User: The target is a NIPSNAP protein from Pseudomonadota.

Target sequence: MQSLSKTLLALTLAGASTLGWAQDAKPYKDGPVTEVSYIKIKPGRFDDYMQFLSTTYRANMEAQKKAGLILGYRIFGKQARTPQDPDLILTITYANMAALDRTDEAEAVMAKVLGNNAAQNKATIERGPMREVLGSELIRELVLK

Starting minibinder: MRRFYRFVVVARKNPAINFDDYSEANPGETDGDLVYFYVLSFFEAFELLAFIEARGDVEFSLRPATRSEARRR

Co-folded model of the target and the binder:
């Protein structure tokens, strides 16, 4: 019984090897996946929001990175060209699409960060939201060979 | 802007926590003892929880949105 199962599994693995050849013919390969968030800050709230990002948010992002759940994160200031433009663009980069499904691990890290930073978080969060999330998207780096 | 929710935060109601302080930005959906927040990103999921946690200890879970949840109105 076990030897027959092992034989069948080996044949399956051999078939997968030939599919790898077709992938190598492309002039590029898939790179990391980045979550992009477009943020509009309410008037007069920019420095308050950056305080949250520099403390509680940073604690979570660093903990997620240390746990291997994200590769990194960035915060970009944007000069608004119209009243509808975002003020900030926030990015979180993952190794691949599968990493976005590791929500149980991410949840455990978040819970620990919130517990360890409760006093700081309470000191930096004011009544009501400081921003509007205008949108979000996923982008994947394409790495030229 | 058309929304595509990637995650769901499920939080347990707690009398010490006033979810209404966040509800204008993301009102959540109540079902019994639970509140469901549909969020666009991991960033929003954490920001939401940090905002709520400032009011009291929160019991929560985080999961990917289902296909039907991702396209909610």
């Amino acid at each position: 019984m076990q030897s027959l199962s092992k034989t069948l599994l080996a044949l399956t693995l051999a078939g997968a090897s030939t599919l790898g050849w077709a992938q190598d013919a492309k002039p590029y390969k898939d790179g990391p996946v980045t979550e992009v968030s477009y943020i509009k800050i309410k008037p007069g709230r920019f420095d308050d929001y950056m305080q949250f990002l520099s403390t509680t948010y940073r604690a979570n992002m660093e903990a997620q990175k240390k746990a291997g759940l994200i590769l990194g994160y960035r915060i970009f200031g944007k000069q608004a060209r119209t009243p509808q433009d975002p003020d900030l663009i926030l990015t979180i980069t993952y190794a691949n699409m599968a990493a976005l499904d590791r929500t149980d691990e991410a949840e455990a890290v978040m819970a620990k960060v919130l517990g360890n930073n409760a006093a700081q978080n309470k000191a930096t969060i004011e009544r009501g939201p400081m921003r509007e999330v205008l949108g979000s998207e996923l982008i994947r780096e394409l790495v030229l060979k | 802007m058309r929304r595509f929710y990637r995650f769901v935060v499920v939080a347990r109601k707690n009398p010490a926590i006033n979810f209404d302080d966040y509800s204008e930005a993301n009102p959540g959906e109540t079902d019994g003892d639970l509140v469901y927040f549909y969020v666009l990103s991991f960033f929003e999921a954490f920001e939401l929880l940090a905002f709520i946690e400032a009011r009291g200890d929160v019991e929560f879970s985080l999961r990917p949105a289902t296909r039907s949840e991702a396209r909610r109105r």

Every structure and binding effect discussed here is a computer prediction, not a measurement.

Does the P64F variant retain less affinity for the target than the starting design, our reference?

Expert: Yes, it is predicted to retain far less. Pro64, in the binder's fourth strand, rests against the target's Thr103. Phenylalanine reaches the target's Leu100 and Asp101 instead, while the binder's Leu62 loses its contact and backbone hydrogen bond with Thr103. The ring may unsettle the strand, and it offers Asp101 no polar partner.

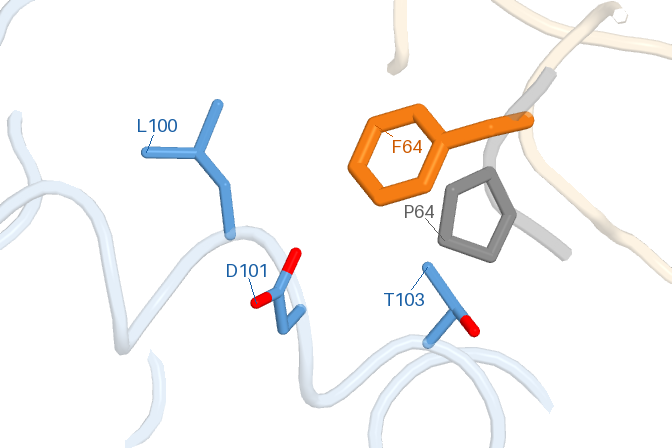
P64F beside the target's Leu100, Asp101 and Thr103, with the old side chain gray, the new one orange and target residues blue. Here and below, any dashes link polar atoms that lie close in one sampled model; a bond that most other predictions lack is treated as absent in the text.

User: Would you classify F42H as affinity-enhancing, affinity-reducing or neutral?

Expert: Neutral, as modelled, so the reference stays. Phe42, in the binder's first helix, sits among the target's Met61, Gln64, Ile92, Ala106 and Met110. Histidine gives up Met61 and Ala106 but hydrogen-bonds to the target's Asn60 and Tyr94, keeping the backbone bond to Glu35. The polar gains seem to offset the lost packing.

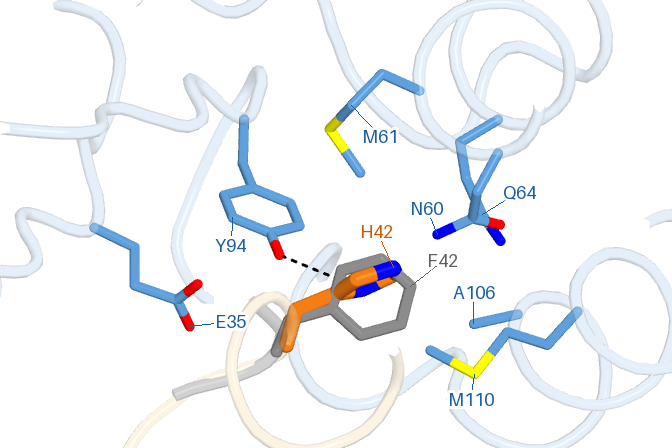
F42H with the target's Glu35, Asn60, Met61, Gln64, Tyr94, Ala106 and Met110.

User: Is the interaction likely to be reinforced by F60L?

Expert: No, it is predicted to be undermined. Phe60, in the binder's fourth strand, covers Glu107, Met110 and Ala111 on a target helix, whereas leucine only grazes Glu107. Leucine is also hydrophobic, but apparently lacks the reach and broad face to cover this patch.

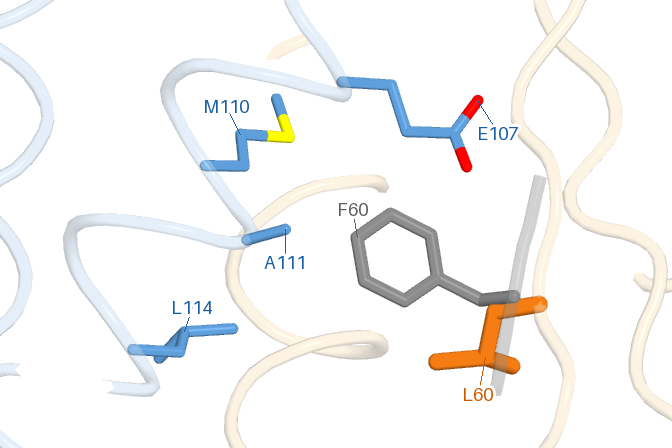
F60L with the target's Glu107, Met110, Ala111 and Leu114.

User: Is E44R/L49N better, worse or the same as the reference for binding?

Expert: Much worse, by prediction. In the binder's first helix, Glu44 lies at the fringe of the target's Arg131 and Val133, and Leu49 touches the target's Met110. The variant has no reliable bound arrangement, so its contacts cannot be read. Placing a positive charge near Arg131 or a polar amide beside Met110 could each hurt, and this round cannot separate them.

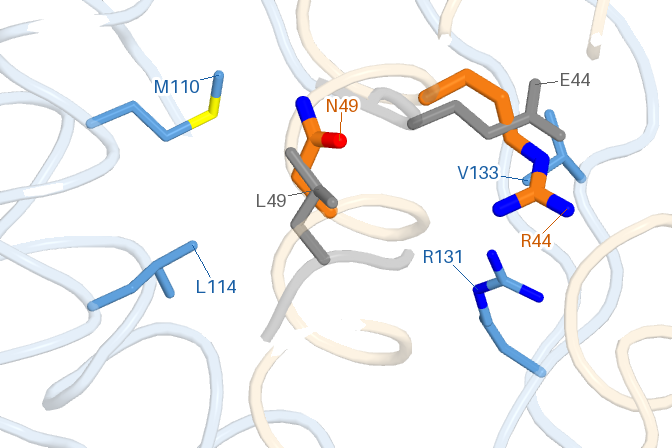
E44R/L49N with the target's Met110, Leu114, Arg131 and Val133.

User: Does the A50G variant hold less affinity than the reference?

Expert: Yes, far less is expected. Ala50, in the binder's first helix, sets its methyl against the target's Phe52. Glycine keeps the backbone hydrogen bond to the target's Asn121 but loses that contact, and the binder's Phe43 loses its backbone bond to the target's Glu35. Glycine also tends to destabilize helices, which may add to the cost.

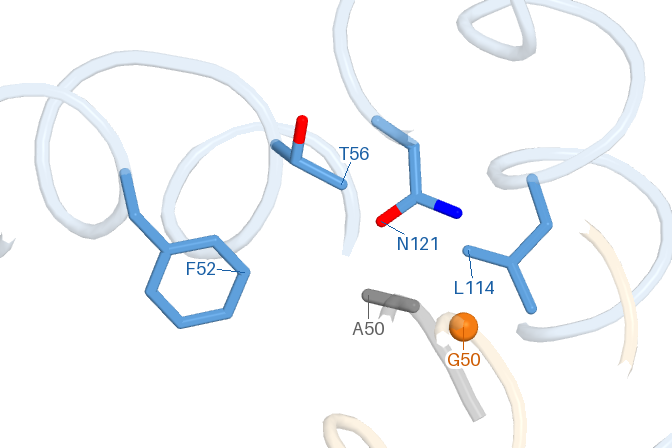
A50G with the target's Phe52, Thr56, Leu114 and Asn121.

User: How would you classify the effect of F42Y/A50L on affinity?

Expert: Strongly affinity-reducing in the prediction. Tyr42 shifts away from the target's Met61, Gln64 and Ile92 toward Tyr94, Leu100 and Thr103, hydrogen-bonding to the Leu100 backbone. Leu50 touches more of the target than alanine does, adding Leu114 and Ile125, but loses the backbone bond to Asn121. Either larger side chain might keep the binder's helix from seating properly, so neither takes the blame alone.

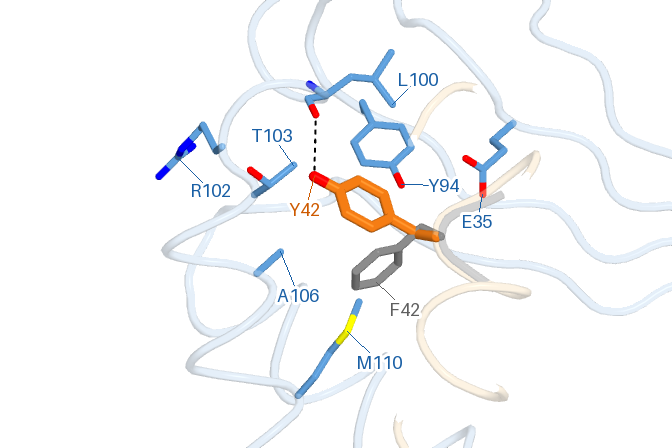
F42Y with the target's Glu35, Tyr94, Leu100, Thr103, Ala106 and Met110.

User: Is S41T likely to strengthen the interaction?

Expert: No, it is predicted to weaken it. Ser41, in the loop just before the binder's first helix, touches the target's Glu35 and hydrogen-bonds to its Ser37. Threonine keeps the Glu35 contact but loses the bond. It still has a hydroxyl, so the added methyl probably prevents that group from lining up.

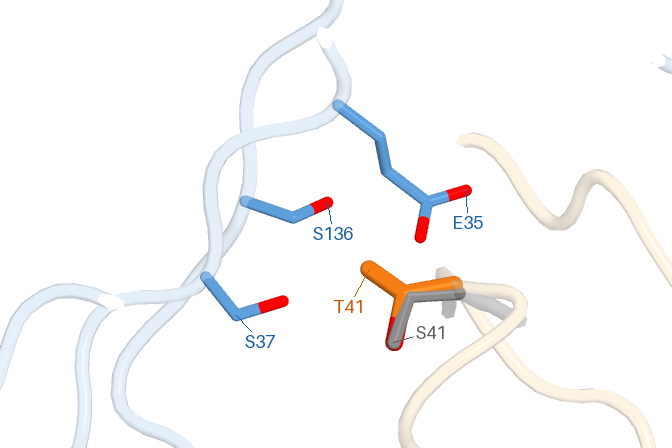
S41T with the target's Glu35, Ser37 and Ser136.

User: Does R6N bind better, worse or the same as the reference?

Expert: Worse, as computed. Arg6, in the binder's first strand, hydrogen-bonds to the target's Ser136 and lies along Glu137 and Leu138. Asparagine merely brushes Leu138. It seems too short to reach this target strand, and it lacks a charge to complement the nearby acids.

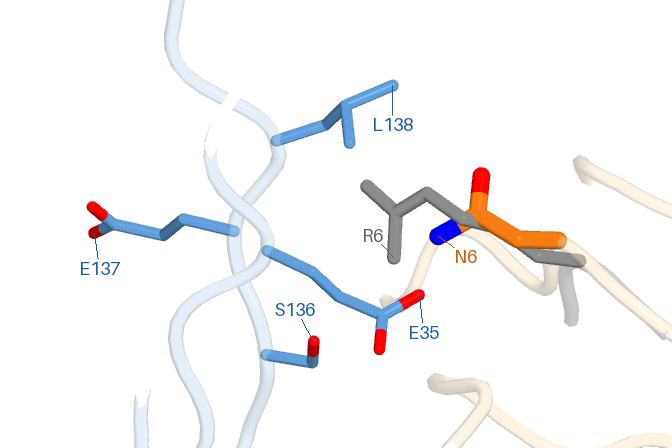
R6N with the target's Glu35, Ser136, Glu137 and Leu138.

User: Does the P64R variant retain less affinity than the reference?

Expert: No, it is predicted to hold more, and it becomes the reference. Arginine keeps proline's contact with the target's Thr103, extends to Leu100 and forms a salt bridge with Asp101. The binder's Arg6 also gains a salt bridge to the target's Glu35, but that appears with P64F too. The likelier explanation is that a flexible, positive side chain pairs with Asp101 while leaving the binder's Leu62 bonded to Thr103, which phenylalanine does not.

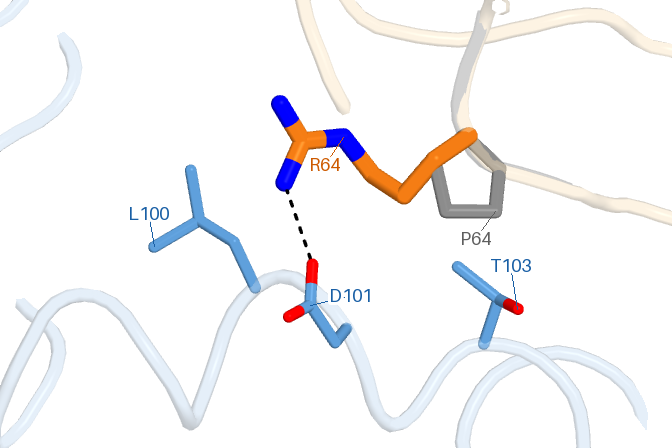
P64R with the target's Leu100, Asp101 and Thr103.

User: Is R3K affinity-enhancing, affinity-reducing or neutral?

Expert: Neutral in the model, and it is not kept. Position 3 lies in a loop at the binder's N-terminus, where neither arginine nor lysine makes lasting contact with the target in this design. The charge is also preserved.

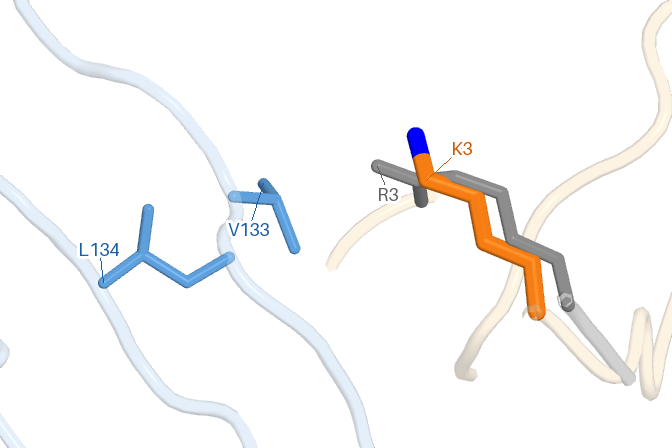
R3K with the target's Val133 and Leu134.

User: Is the interaction likely to be reinforced by L40Y/F46Y?

Expert: No, it is predicted to be badly undermined. In the loop before the binder's first helix, Leu40 touches the target's Gly135 and Ser136, and tyrosine keeps only Ser136. Within the helix, Phe46 nestles among the target's Thr56, Tyr57, Asn60, Met110 and Leu114. Tyr46 keeps these and hydrogen-bonds to the Thr56 backbone, but the binder's Ala50 loses the target's Phe52 and Asn121, and Leu49 leaves Met110. The helix may be displaced, though either change could be responsible.

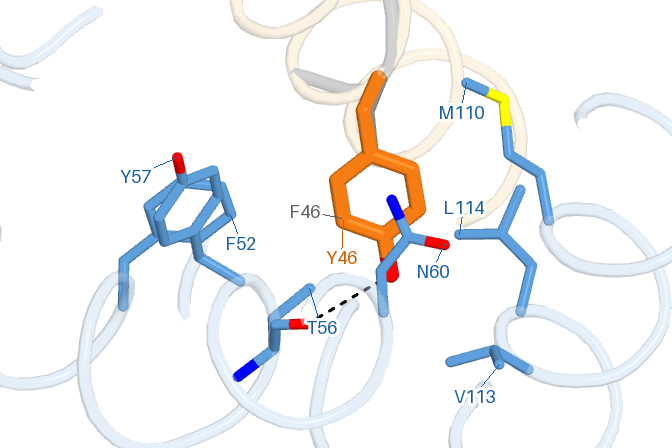
F46Y with the target's Phe52, Thr56, Tyr57, Asn60, Met110 and Leu114.

User: Is L49F better, worse or the same for binding?

Expert: About the same, by prediction, so the reference stands. Phenylalanine keeps leucine's contact with the target's Met110 and adds Glu107. Meanwhile, the binder's Phe60 loses Glu107 and Ala111, and Leu62 loses its backbone bond to the target's Thr103. The new ring appears to compete with its neighbours for the same surface.

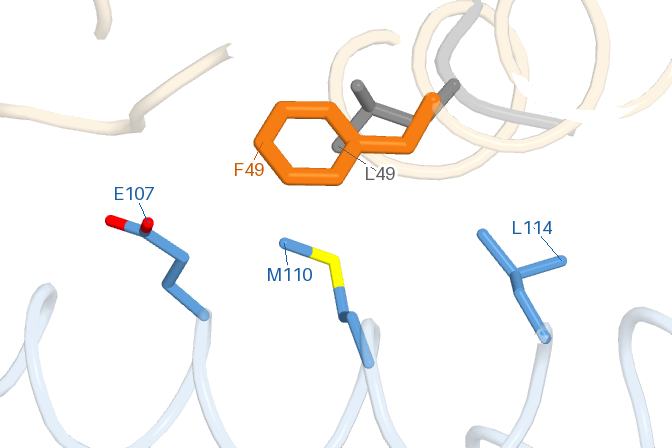
L49F with the target's Glu107, Met110 and Leu114.

User: Does the E47K variant keep less affinity than the reference?

Expert: Yes, far less is predicted. Glu47, in the binder's first helix, forms a salt bridge with the target's Arg131, hydrogen-bonds to its Tyr49 and touches Phe52. With lysine, no dependable complex emerges. Reversing the charge presumably turns attraction to Arg131 into repulsion.

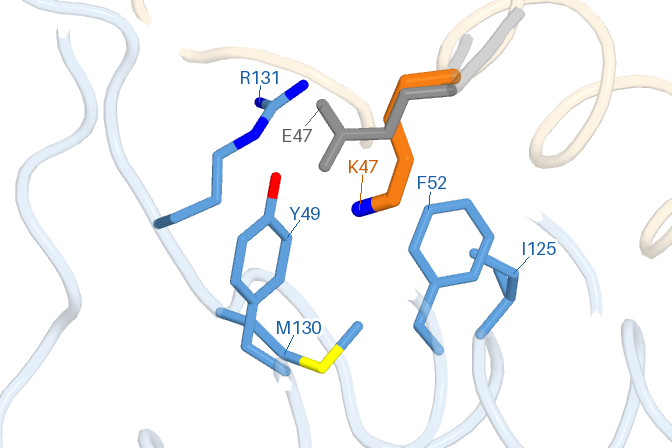
E47K with the target's Tyr49, Phe52, Ile125 and Arg131.

User: How would you classify F42H/F51Y?

Expert: Affinity-enhancing, as modelled, and both changes enter the reference. His42 again trades the target's Met61 and Ala106 for a hydrogen bond to Asn60. Further along the binder's helix, Phe51 touches the target's Ile125, and tyrosine adds the loop residues Gly128 and Pro129, hydrogen-bonding to the Gly128 backbone. An exposed loop backbone is a natural partner for a hydroxyl. Since F42H alone is neutral on the starting design, Tyr51 is the likelier source of the gain, but it is not tested alone and the pair may act together.

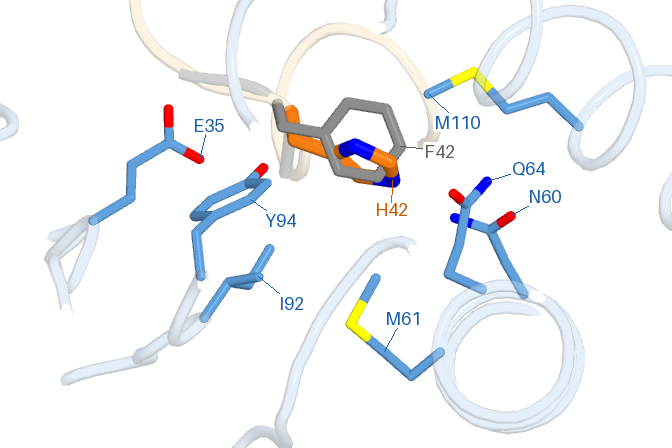
F42H with the target's Glu35, Asn60, Met61, Gln64, Ile92 and Met110.

User: Is L62F likely to reinforce the interaction?

Expert: No, the prediction leaves it about as is, and Leu62 stays. This residue in the binder's fourth strand touches the target's Thr103, Glu107 and Met110, with backbone hydrogen bonds to Thr103 and Glu107. Phenylalanine preserves all of that and adds Ala106. There is apparently room for a ring but little reward for it.

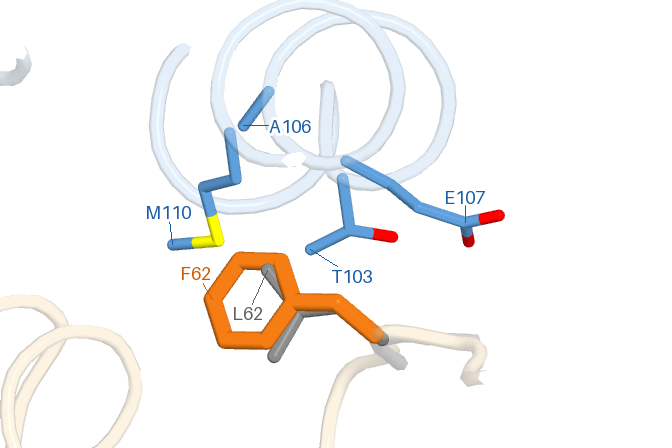
L62F with the target's Thr103, Ala106, Glu107 and Met110.

User: Is E53A/L62F better, worse or the same as the reference?

Expert: The same, as computed, and it is not adopted. Glu53, in the binder's first helix, touches the target's Leu114, and so does alanine. Phe62 again adds the target's Ala106. Because L62F alone is neutral, the acid at position 53 appears dispensable, which suits a contact with a nonpolar partner.

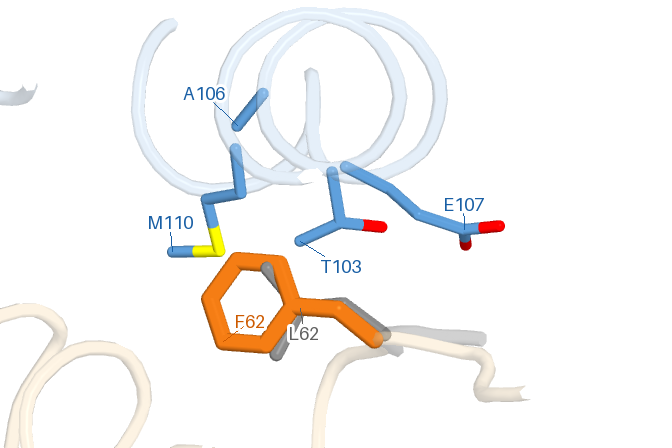
L62F, from the E53A/L62F variant, with the target's Thr103, Ala106, Glu107 and Met110.

User: Does G28Q/L62F retain less affinity than the reference?

Expert: No, it is predicted to retain about the same, so nothing is carried forward. Position 28 lies in a binder loop and has no persistent target contact as glycine or glutamine, while Phe62 behaves as before. The binder's Tyr22 lets go of the target's Pro129 and Arg131, and Phe60 picks up the target's Met110 and Leu114. These shifts may cancel or simply matter little.

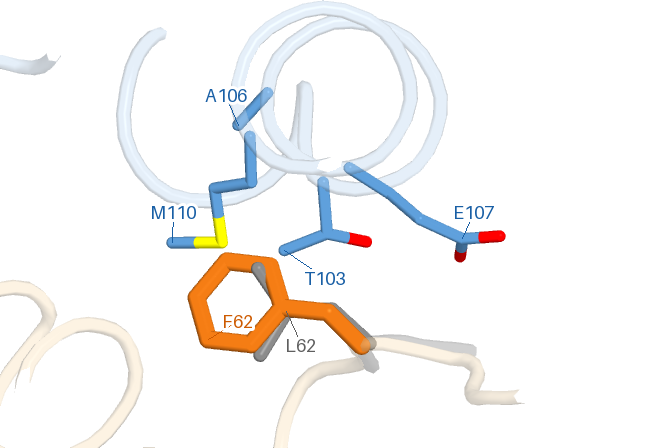
L62F, from the G28Q/L62F variant, with the target's Thr103, Ala106, Glu107 and Met110.

User: Would you call S41H affinity-enhancing, affinity-reducing or neutral?

Expert: Strongly affinity-reducing, by prediction, and Ser41 stays. Histidine touches the target's Glu35 and Ser136 but loses serine's hydrogen bond to Ser37. The binder's Arg6 also loses its bond to Ser136, and Arg3 its bond to the target's Val133 backbone. Together with S41T, this suggests a tight site where extra bulk disrupts hydrogen bonding.

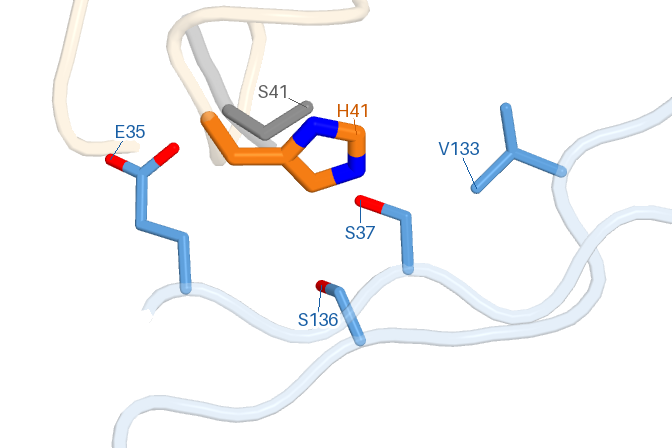
S41H with the target's Glu35, Ser37, Val133 and Ser136.

User: Which design is best overall, and what does this target want from a binder?

Expert: The best carries F42H/F51Y/P64R. It is predicted to bind far better than the starting design, with a confidently modelled interface.

Final sequence: MRRFYRFVVVARKNPAINFDDYSEANPGETDGDLVYFYVLSHFEAFELLAYIEARGDVEFSLRRATRSEARRR

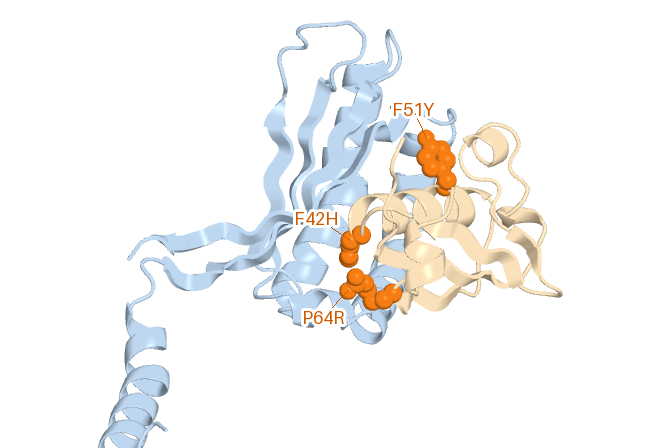
The final complex, with the target pale blue, the binder pale orange and the side chains that differ from the start as orange spheres.

The predictions favor a binder helix that lays aromatic rings against the target's hydrophobic surface. The binder's Phe43 meets Ile39, Tyr57 and Leu90, and its Phe46 meets Tyr57, Met110 and Leu114, though neither is changed alone. Alanine suits position 50, against the target's Phe52, and on the binder's fourth strand Phe60 is preferred to leucine.

Around this core, they favor matched charges: the binder's Glu47 with the target's Arg131, Arg64 with Asp101, and Arg6 with Glu35 and the Ser136 strand. They also favor a small serine at 41, bonded to the target's Ser37, and the combination of His42 and Tyr51, bonded to the target's Asn60 and Gly128 backbone. Binder positions 3, 28, 53 and 62 tolerate the changes tried, and 49 accepts leucine or phenylalanine.

They disfavor a positive charge at binder position 47, glycine at 50, extra bulk at 41, a short side chain at 6 and phenylalanine at 64. The pairs E44R/L49N, F42Y/A50L and L40Y/F46Y also fare badly. In these models, a new contact seldom pays when it displaces existing hydrogen bonds or packing.